Client: A tyrosine sits near the end of a helix at this site, amid greasy side chains and charged patches. The target is a Zf-HC2 domain-containing protein from Terriglobia.

Target sequence: MVTCKDFLRELGEYLDESTDPELRAELDRHINECPNCWVVLDTTKKTINIYKGLEAQPLPERLRARLMEAVAKKIGSASNGHDC

Starting minibinder: SSEEKEDKIIEFFADLMYNNIKIMKMLEDLREEVADDGKDKEKVEKLWERLKDAYDKLPEYAGVYFANS

This is the structural model for those sequences.
Amino acid sequence: MVTCKDFLRELGEYLDESTDPELRAELDRHINECPNCWVVLDTTKKTINIYKGLEAQPLPERLRARLMEAVAKKIGSASNGHDC
Amino acid sequence: SSEEKEDKIIEFFADLMYNNIKIMKMLEDLREEVADDGKDKEKVEKLWERLKDAYDKLPEYAGVYFANS
Repeated sequence: MVTCKDFLRELGEYLDESTDPELRAELDRHINECPNCWVVLDTTKKTINIYKGLEAQPLPERLRARLMEAVAKKIGSASNGHDC
Repeated sequence: SSEEKEDKIIEFFADLMYNNIKIMKMLEDLREEVADDGKDKEKVEKLWERLKDAYDKLPEYAGVYFANS
């Protein structure tokens, strides 16, 4: 049975579509049953693919500061997440 | 309004960056737990490096959304 740690270990190859077919079927089943691992997959996909079709633009320092402050607030106010 | 658009863009990227921080920490913890046979540690480290590289670039891609709004 695939665990959340198994999914996380295999995630890179899963995204590159290089996972063994039988293992991939088990990982797909796990994602359908585990909301936390679904979020991990979705977040990782978005992050790796965010740049497609876009040219990088300078972020004004004011907006960069706002962004980093918003991230820091999430870190400081986060409830302890439940491990999968 | 432009202030509402700015807030939405900030929130989107802040959530994405925050979730990436959590995932990178999960990978760091997993690296300590996997067998020291080279293959499993390498897979975990490689994914961490991919996420770190992409994470560092997220503010520049946020700049694209602000430039277009």

Consultant: Both the structures and the binding changes here come from computation, not measurement. Each replacement is in the binder, and its contact partners are target residues. The best design so far serves as the parent sequence.

Client: How does E60Q/A67L fare against the starting design? E60 forms a backbone hydrogen bond with Q57, which A67 also touches.

Consultant: About equally, by prediction, so the parent stays. Q60 adds A56 and keeps the bond, which needs no particular side chain. L67 still meets Q57.

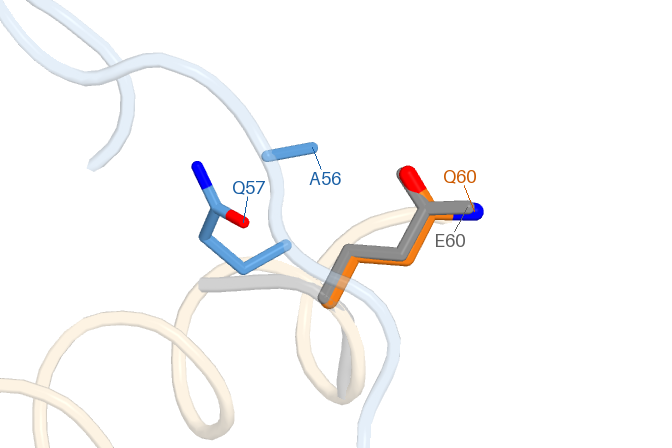
E60Q beside target A56 and Q57, with the old side chain gray, the new orange and target residues blue. These views use one predicted model apiece and draw its polar contacts as dashes; the description keeps to bonds found in a majority of the models.

Client: E6 pairs with R62 and R66, I23 touches V40 and T43, L27 meets L8, and V44 meets R9. With E6Q/I23F/L27P/V44I, gain, loss or no change?

Consultant: A predicted loss. F23 adds V39, but Q6 trades two salt bridges for a hydrogen bond, and P27 and I44 lose their partners. Proline may also distort the first helix.

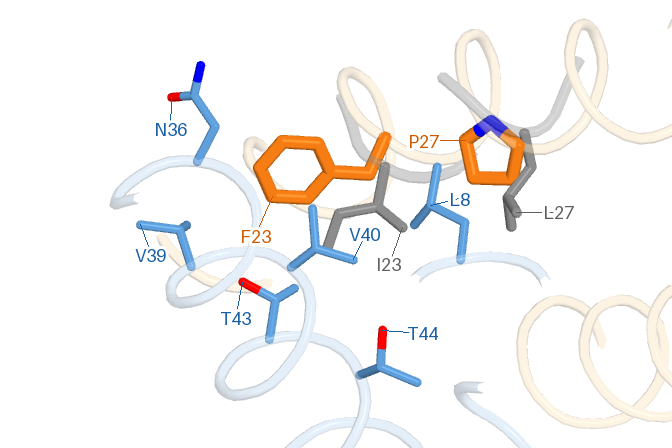
I23F and L27P near target L8, V39, V40 and T43.

Client: E33 forms a salt bridge with K5, and E60 bonds to Q57. True or false: E33Y/E60K outperforms the parent sequence.

Consultant: False, the model has them tied. Y33 rests against K5, perhaps offsetting the lost bridge, and K60 keeps the backbone bond despite its reversed charge.

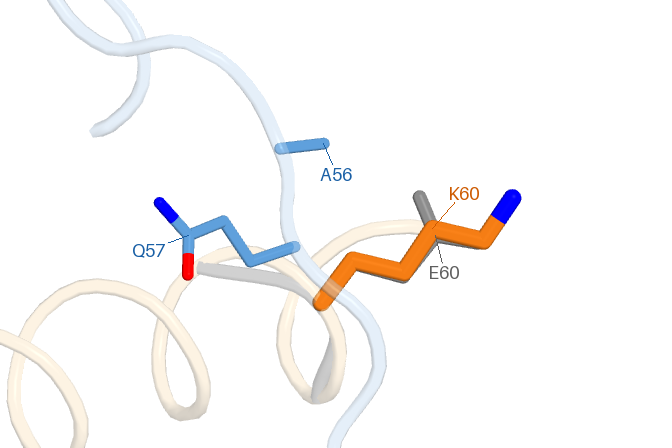
E60K beside target A56 and Q57.

Client: Y18 touches K74, I75 and A78, while V64 touches L54, A56 and Q57. Does Y18K/V64A bind more tightly or more loosely?

Consultant: More tightly, by prediction, and it becomes the parent. K18 keeps K74 and I75, A64 keeps L54, and binder A14 gains V71. Less bulk may let the binder settle closer, though neither replacement is isolated.

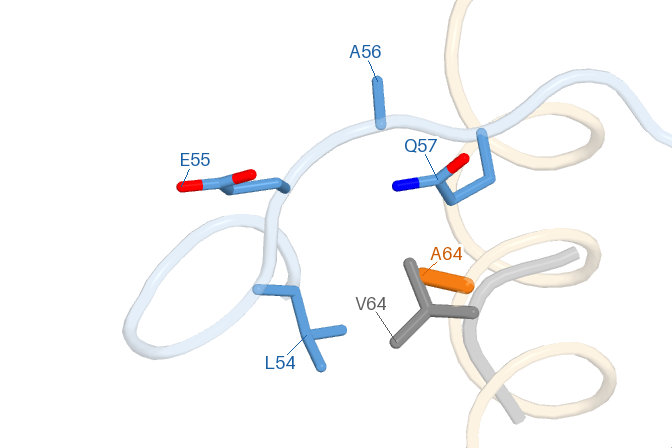
V64A beside target L54, A56 and Q57.

Client: How does L47F/L58V/Y65N/A67G fare? L47 meets L11, L58 meets I50, Y65 meets L54, and A67 grazes Q57.

Consultant: Worse, in the model. F47 reaches more residues, including L15, T44 and I48, but V58 and N65 only skim the target and G67 loses contact. Thinner cover over I50 and L54 may outweigh the ring's additions.

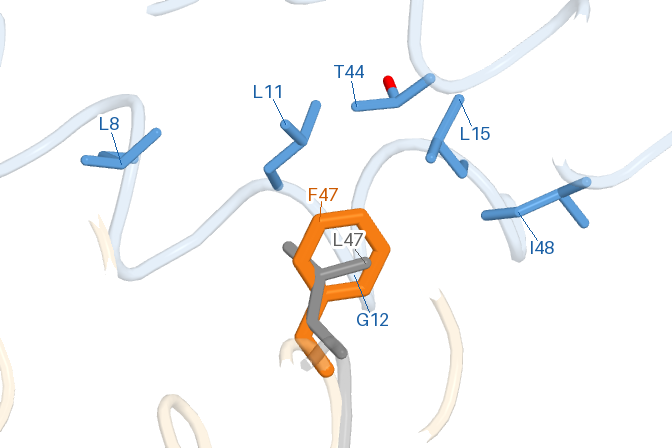
L47F among target L11, G12, L15, T44 and I48.

Client: L30 lies against K5, L8 and R9, and E60 against A56 and Q57. Gain or loss with L30Q/E60Q?

Consultant: No real change is predicted. Q30 exchanges packing for a hydrogen bond to the K5 backbone, apparently a fair trade. Q60 keeps the same contacts.

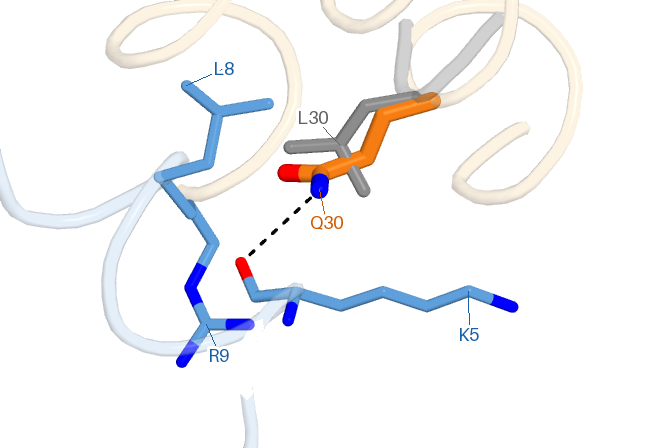
L30Q beside target K5, L8 and R9.

Client: F12 and L58 both touch I50. True or false: F12K/L58Y outperforms the parent sequence.

Consultant: False, it is expected to underperform. Y58 keeps I50 and hydrogen-bonds to T47, but binder N20 loses its own bond there, and K12 leaves the target. Lysine probably covers nonpolar I50 poorly.

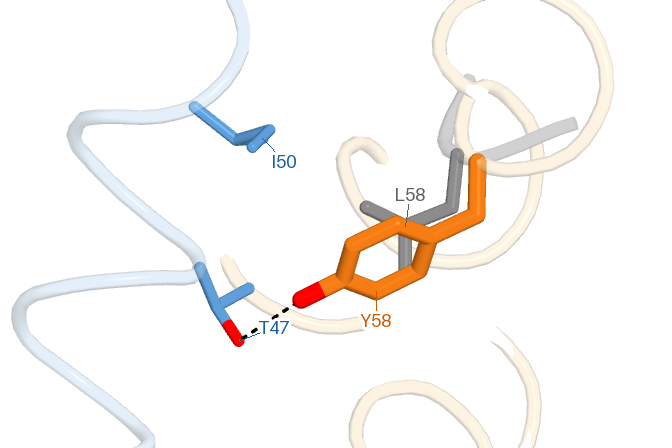
L58Y beside target T47 and I50.

Client: E11 pairs with K74, E49 and D53 lack lasting contacts, and Y61 touches I50, Y51, L54 and A56. Is E11D/E49L/D53K/Y61A tighter or looser?

Consultant: Tighter, by prediction, making it the new parent. D11 keeps the salt bridge, and L49 and K53 stay off the target. A61 retains I50 and Y51, and the backbones of binder A61 and K57 now hydrogen-bond to Y51. Removing the ring plausibly lets that tyrosine approach the helix, but the credit cannot be divided.

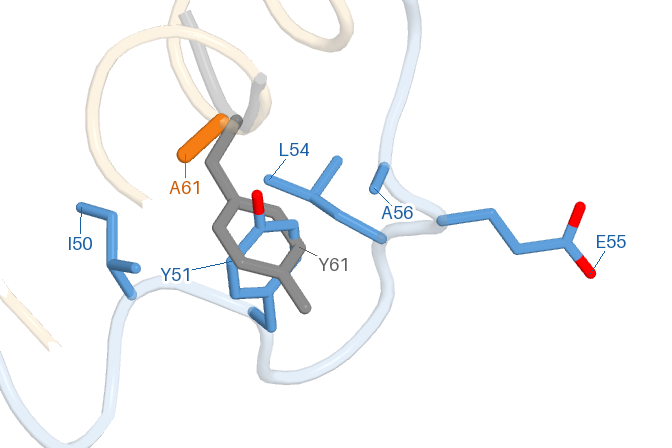
Y61A beside target I50, Y51, L54 and A56.

Client: How does D11E/L30N/A61L/A64V fare? D11 pairs with K74, L30 touches K5, L8 and R9, A61 meets I50 and Y51, and A64 meets L54 and Q57.

Consultant: Far worse, the model says. E11 keeps its bridge, and N30 bonds to the K5 backbone. L61 adds L54 but loses the Y51 hydrogen bond, while V64 shifts from L54 to A56. Renewed crowding at 61 and 64 is a likely cause.

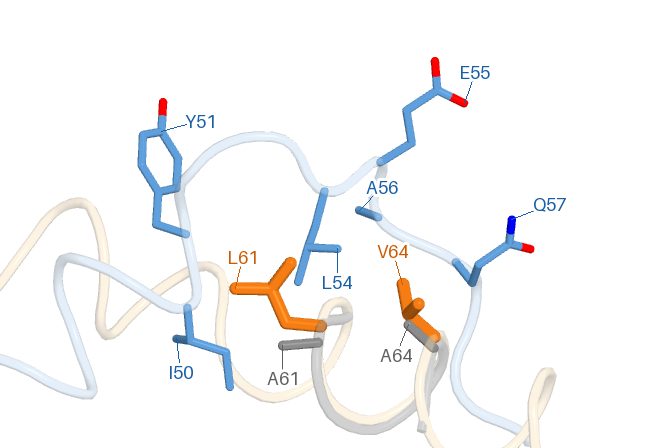
A61L and A64V near target I50, Y51, L54, A56 and Q57.

Client: F13 touches I50, and E60 holds its backbone bond with Q57. Gain or loss with F13E/E60S?

Consultant: A large predicted loss. Binder E13 hydrogen-bonds to Y51 but gives up I50, and binder K57 loses its Y51 bond. S60 still bonds to Q57. Since position 60 tolerates other replacements, the likelier problem is a charge displacing a nonpolar ring.

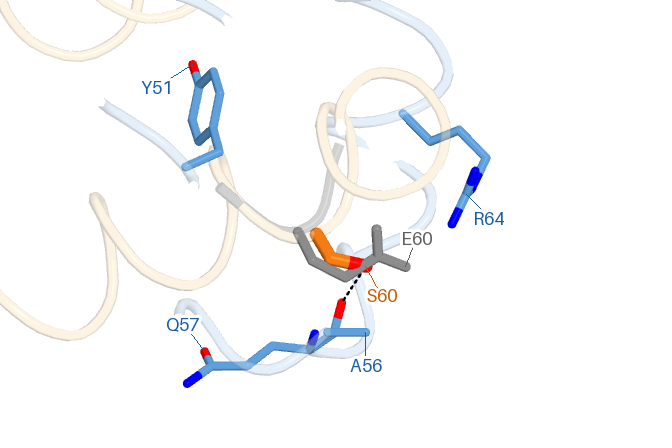
E60S near target Y51, A56 and Q57.

Client: E33 pairs with K5, E45 has no regular partner, E60 bonds to Q57, and G63 skims Q57, P58 and L59. True or false: E33K/E45R/E60Q/G63A outperforms the parent sequence.

Consultant: False, it is predicted to underperform. K33 puts positive charge beside K5, and R45 finds no partner. A63 presses on Q57 and L59, Q60 loses its backbone bond, and both Y51 bonds disappear. The added methyl may push the target's loop away.

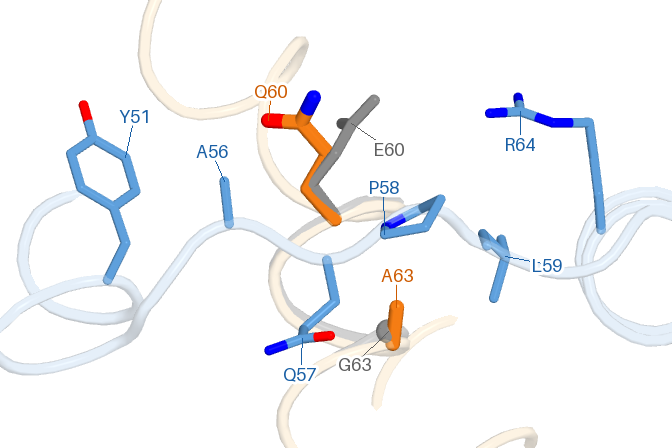
E60Q and G63A near target Y51, Q57, P58 and L59.

Client: Is D36G/L47R/E60Q/G63A tighter or looser? D36 sits in a loop off the target, L47 touches L11, and E60 and G63 lie by Q57.

Consultant: Much looser, by prediction. G36 makes no contact, A63 meets L59, and Q60 again loses its bond. R47 still touches L11, but bringing charge to that greasy spot probably adds to the cost.

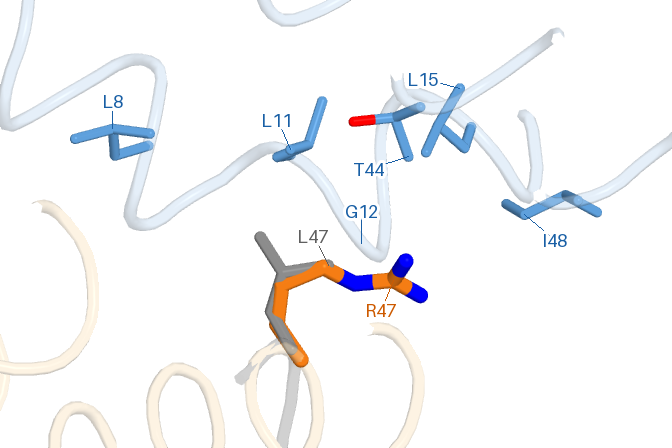
L47R among target L8, L11, L15 and I48.

Client: I21 brushes V71 and I75, and V44 touches R9. How does I21E/V44K fare?

Consultant: Far worse, in the model. E21 brushes the same pair, and K44 loses R9. Such small contact changes hardly explain it. An acid beside nonpolar residues and a lysine near arginine may both be costly.

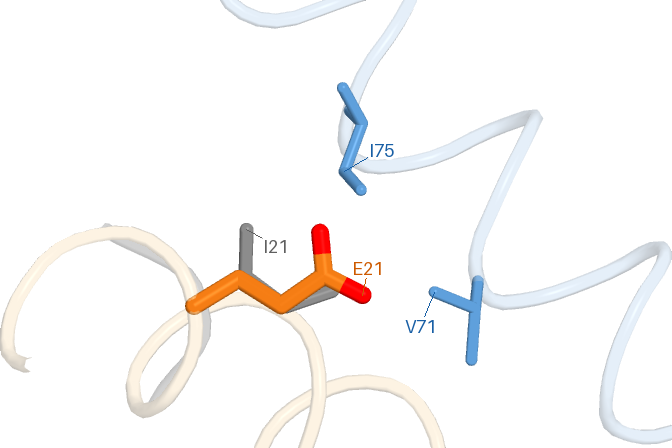
I21E beside target V71 and I75.

Client: I10 touches R66 and L67, and F66 touches L59 and L63. Gain or loss with I10L/F66I?

Consultant: No real computed change. L10 keeps both partners, while I66 only grazes its two. Staying nonpolar may be enough here.

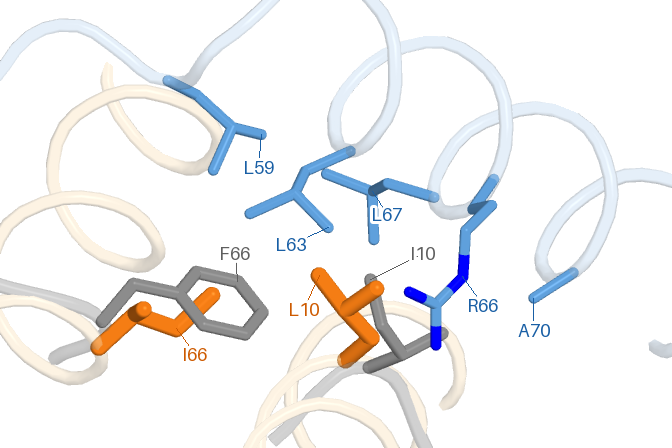
I10L and F66I near target L59, L63, R66 and L67.

Client: K22 lacks a lasting contact, L30 touches K5, L8 and R9, A64 meets L54 and Q57, and F66 meets L59 and L63. True or false: K22R/L30M/A64L/F66E outperforms the parent sequence.

Consultant: False, it is expected to fall far short. R22 skims V39 and V40, and M30 keeps leucine's partners. L64 spreads across Y51 and the loop, binder E60 loses its backbone bond, and E66 retains only L63. Crowding and an acid beside leucines are plausible causes.

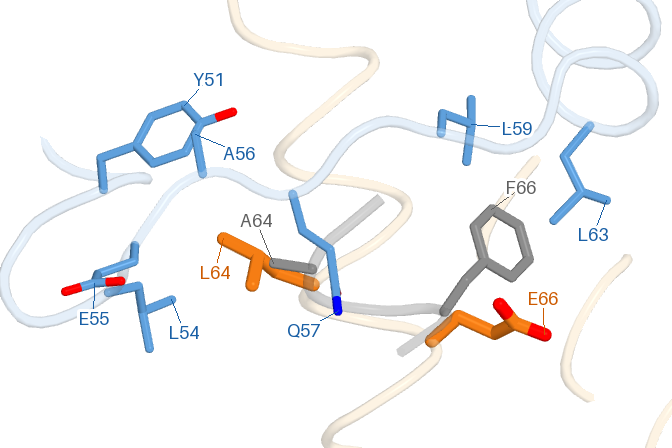
A64L and F66E near target Y51, L54, Q57, L59 and L63.

Client: E6 pairs with R62 and R66, I10 touches R66 and L67, A14 meets A70, V71 and K74, and Y55 grazes T47. Is E6K/I10L/A14K/Y55D tighter or looser?

Consultant: Looser, by prediction. K6 loses both bridges, L10 shifts to L63, K14 keeps only A70, and D55 still grazes T47. Binder D11 and D15 also lose their K74 bridges. This positive target helix probably repels the added lysines.

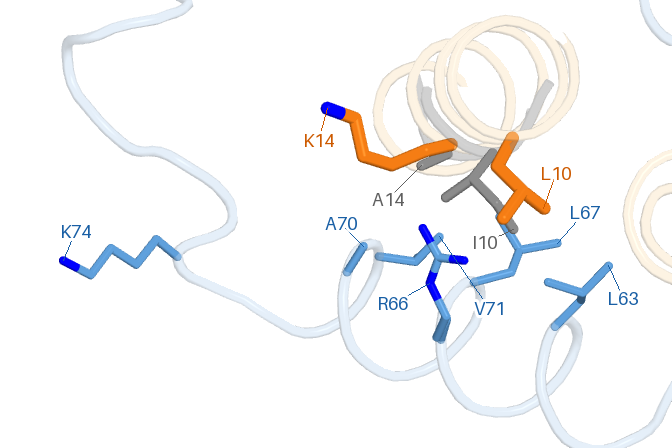
A14K and I10L near target L63, R66, L67, A70 and K74.

Client: How does E6D/D15E/M17F/I21V fare? E6 pairs with R62 and R66, D15 with K74, M17 touches L67, M68 and V71, and I21 brushes V71 and I75.

Consultant: Worse, the model says. E15 and F17 keep their partners, but D6 loses its bridges and V21 loses contact. Both shortened side chains seem to lack the reach.

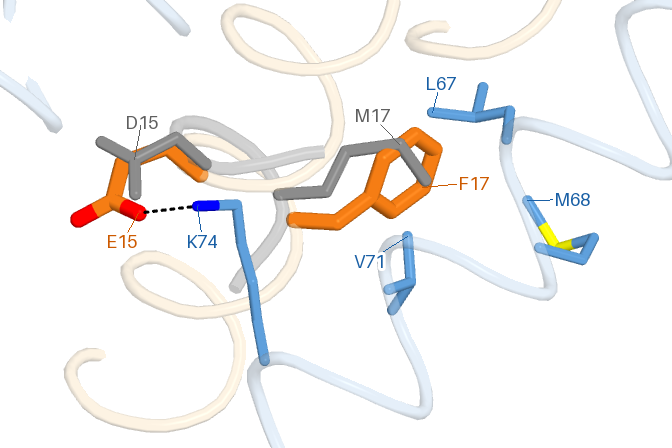
M17F and D15E near target L67, M68, V71 and K74.

Client: Which design is best overall?

Consultant: The one carrying E11D/Y18K/E49L/D53K/Y61A/V64A. Its modelled interface is confident, and it is predicted to bind far better than the start.

Final sequence: SSEEKEDKIIDFFADLMKNNIKIMKMLEDLREEVADDGKDKEKVEKLWLRLKKAYDKLPEAAGAYFANS

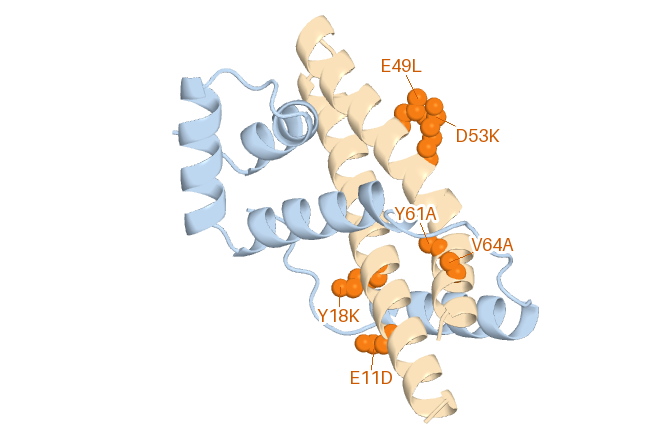
The final complex, target pale blue and binder pale orange, with side chains changed from the start as orange spheres.

Client: What does this target want from a binder?

Consultant: The predictions favor small residues at binder positions 61, 63 and 64, leaving room for backbone hydrogen bonds with target Y51 and Q57. They favor nonpolar side chains at 12, 13 and 58 against I50, at 47 against L11, at 66 against L59 and L63, and at 10, 17 and 21 along L67 to I75. Acids suit the positive patches: glutamate at 6 for R62 and R66, and either acid at 11 and 15 for K74. Positions 30, 33 and 60 allow some variety.

Most of this is inferred from combined replacements, but the predictions argue against charge on greasy patches, lysine facing positive target residues, proline within a helix, and bulk added beside Y51 and the following loop.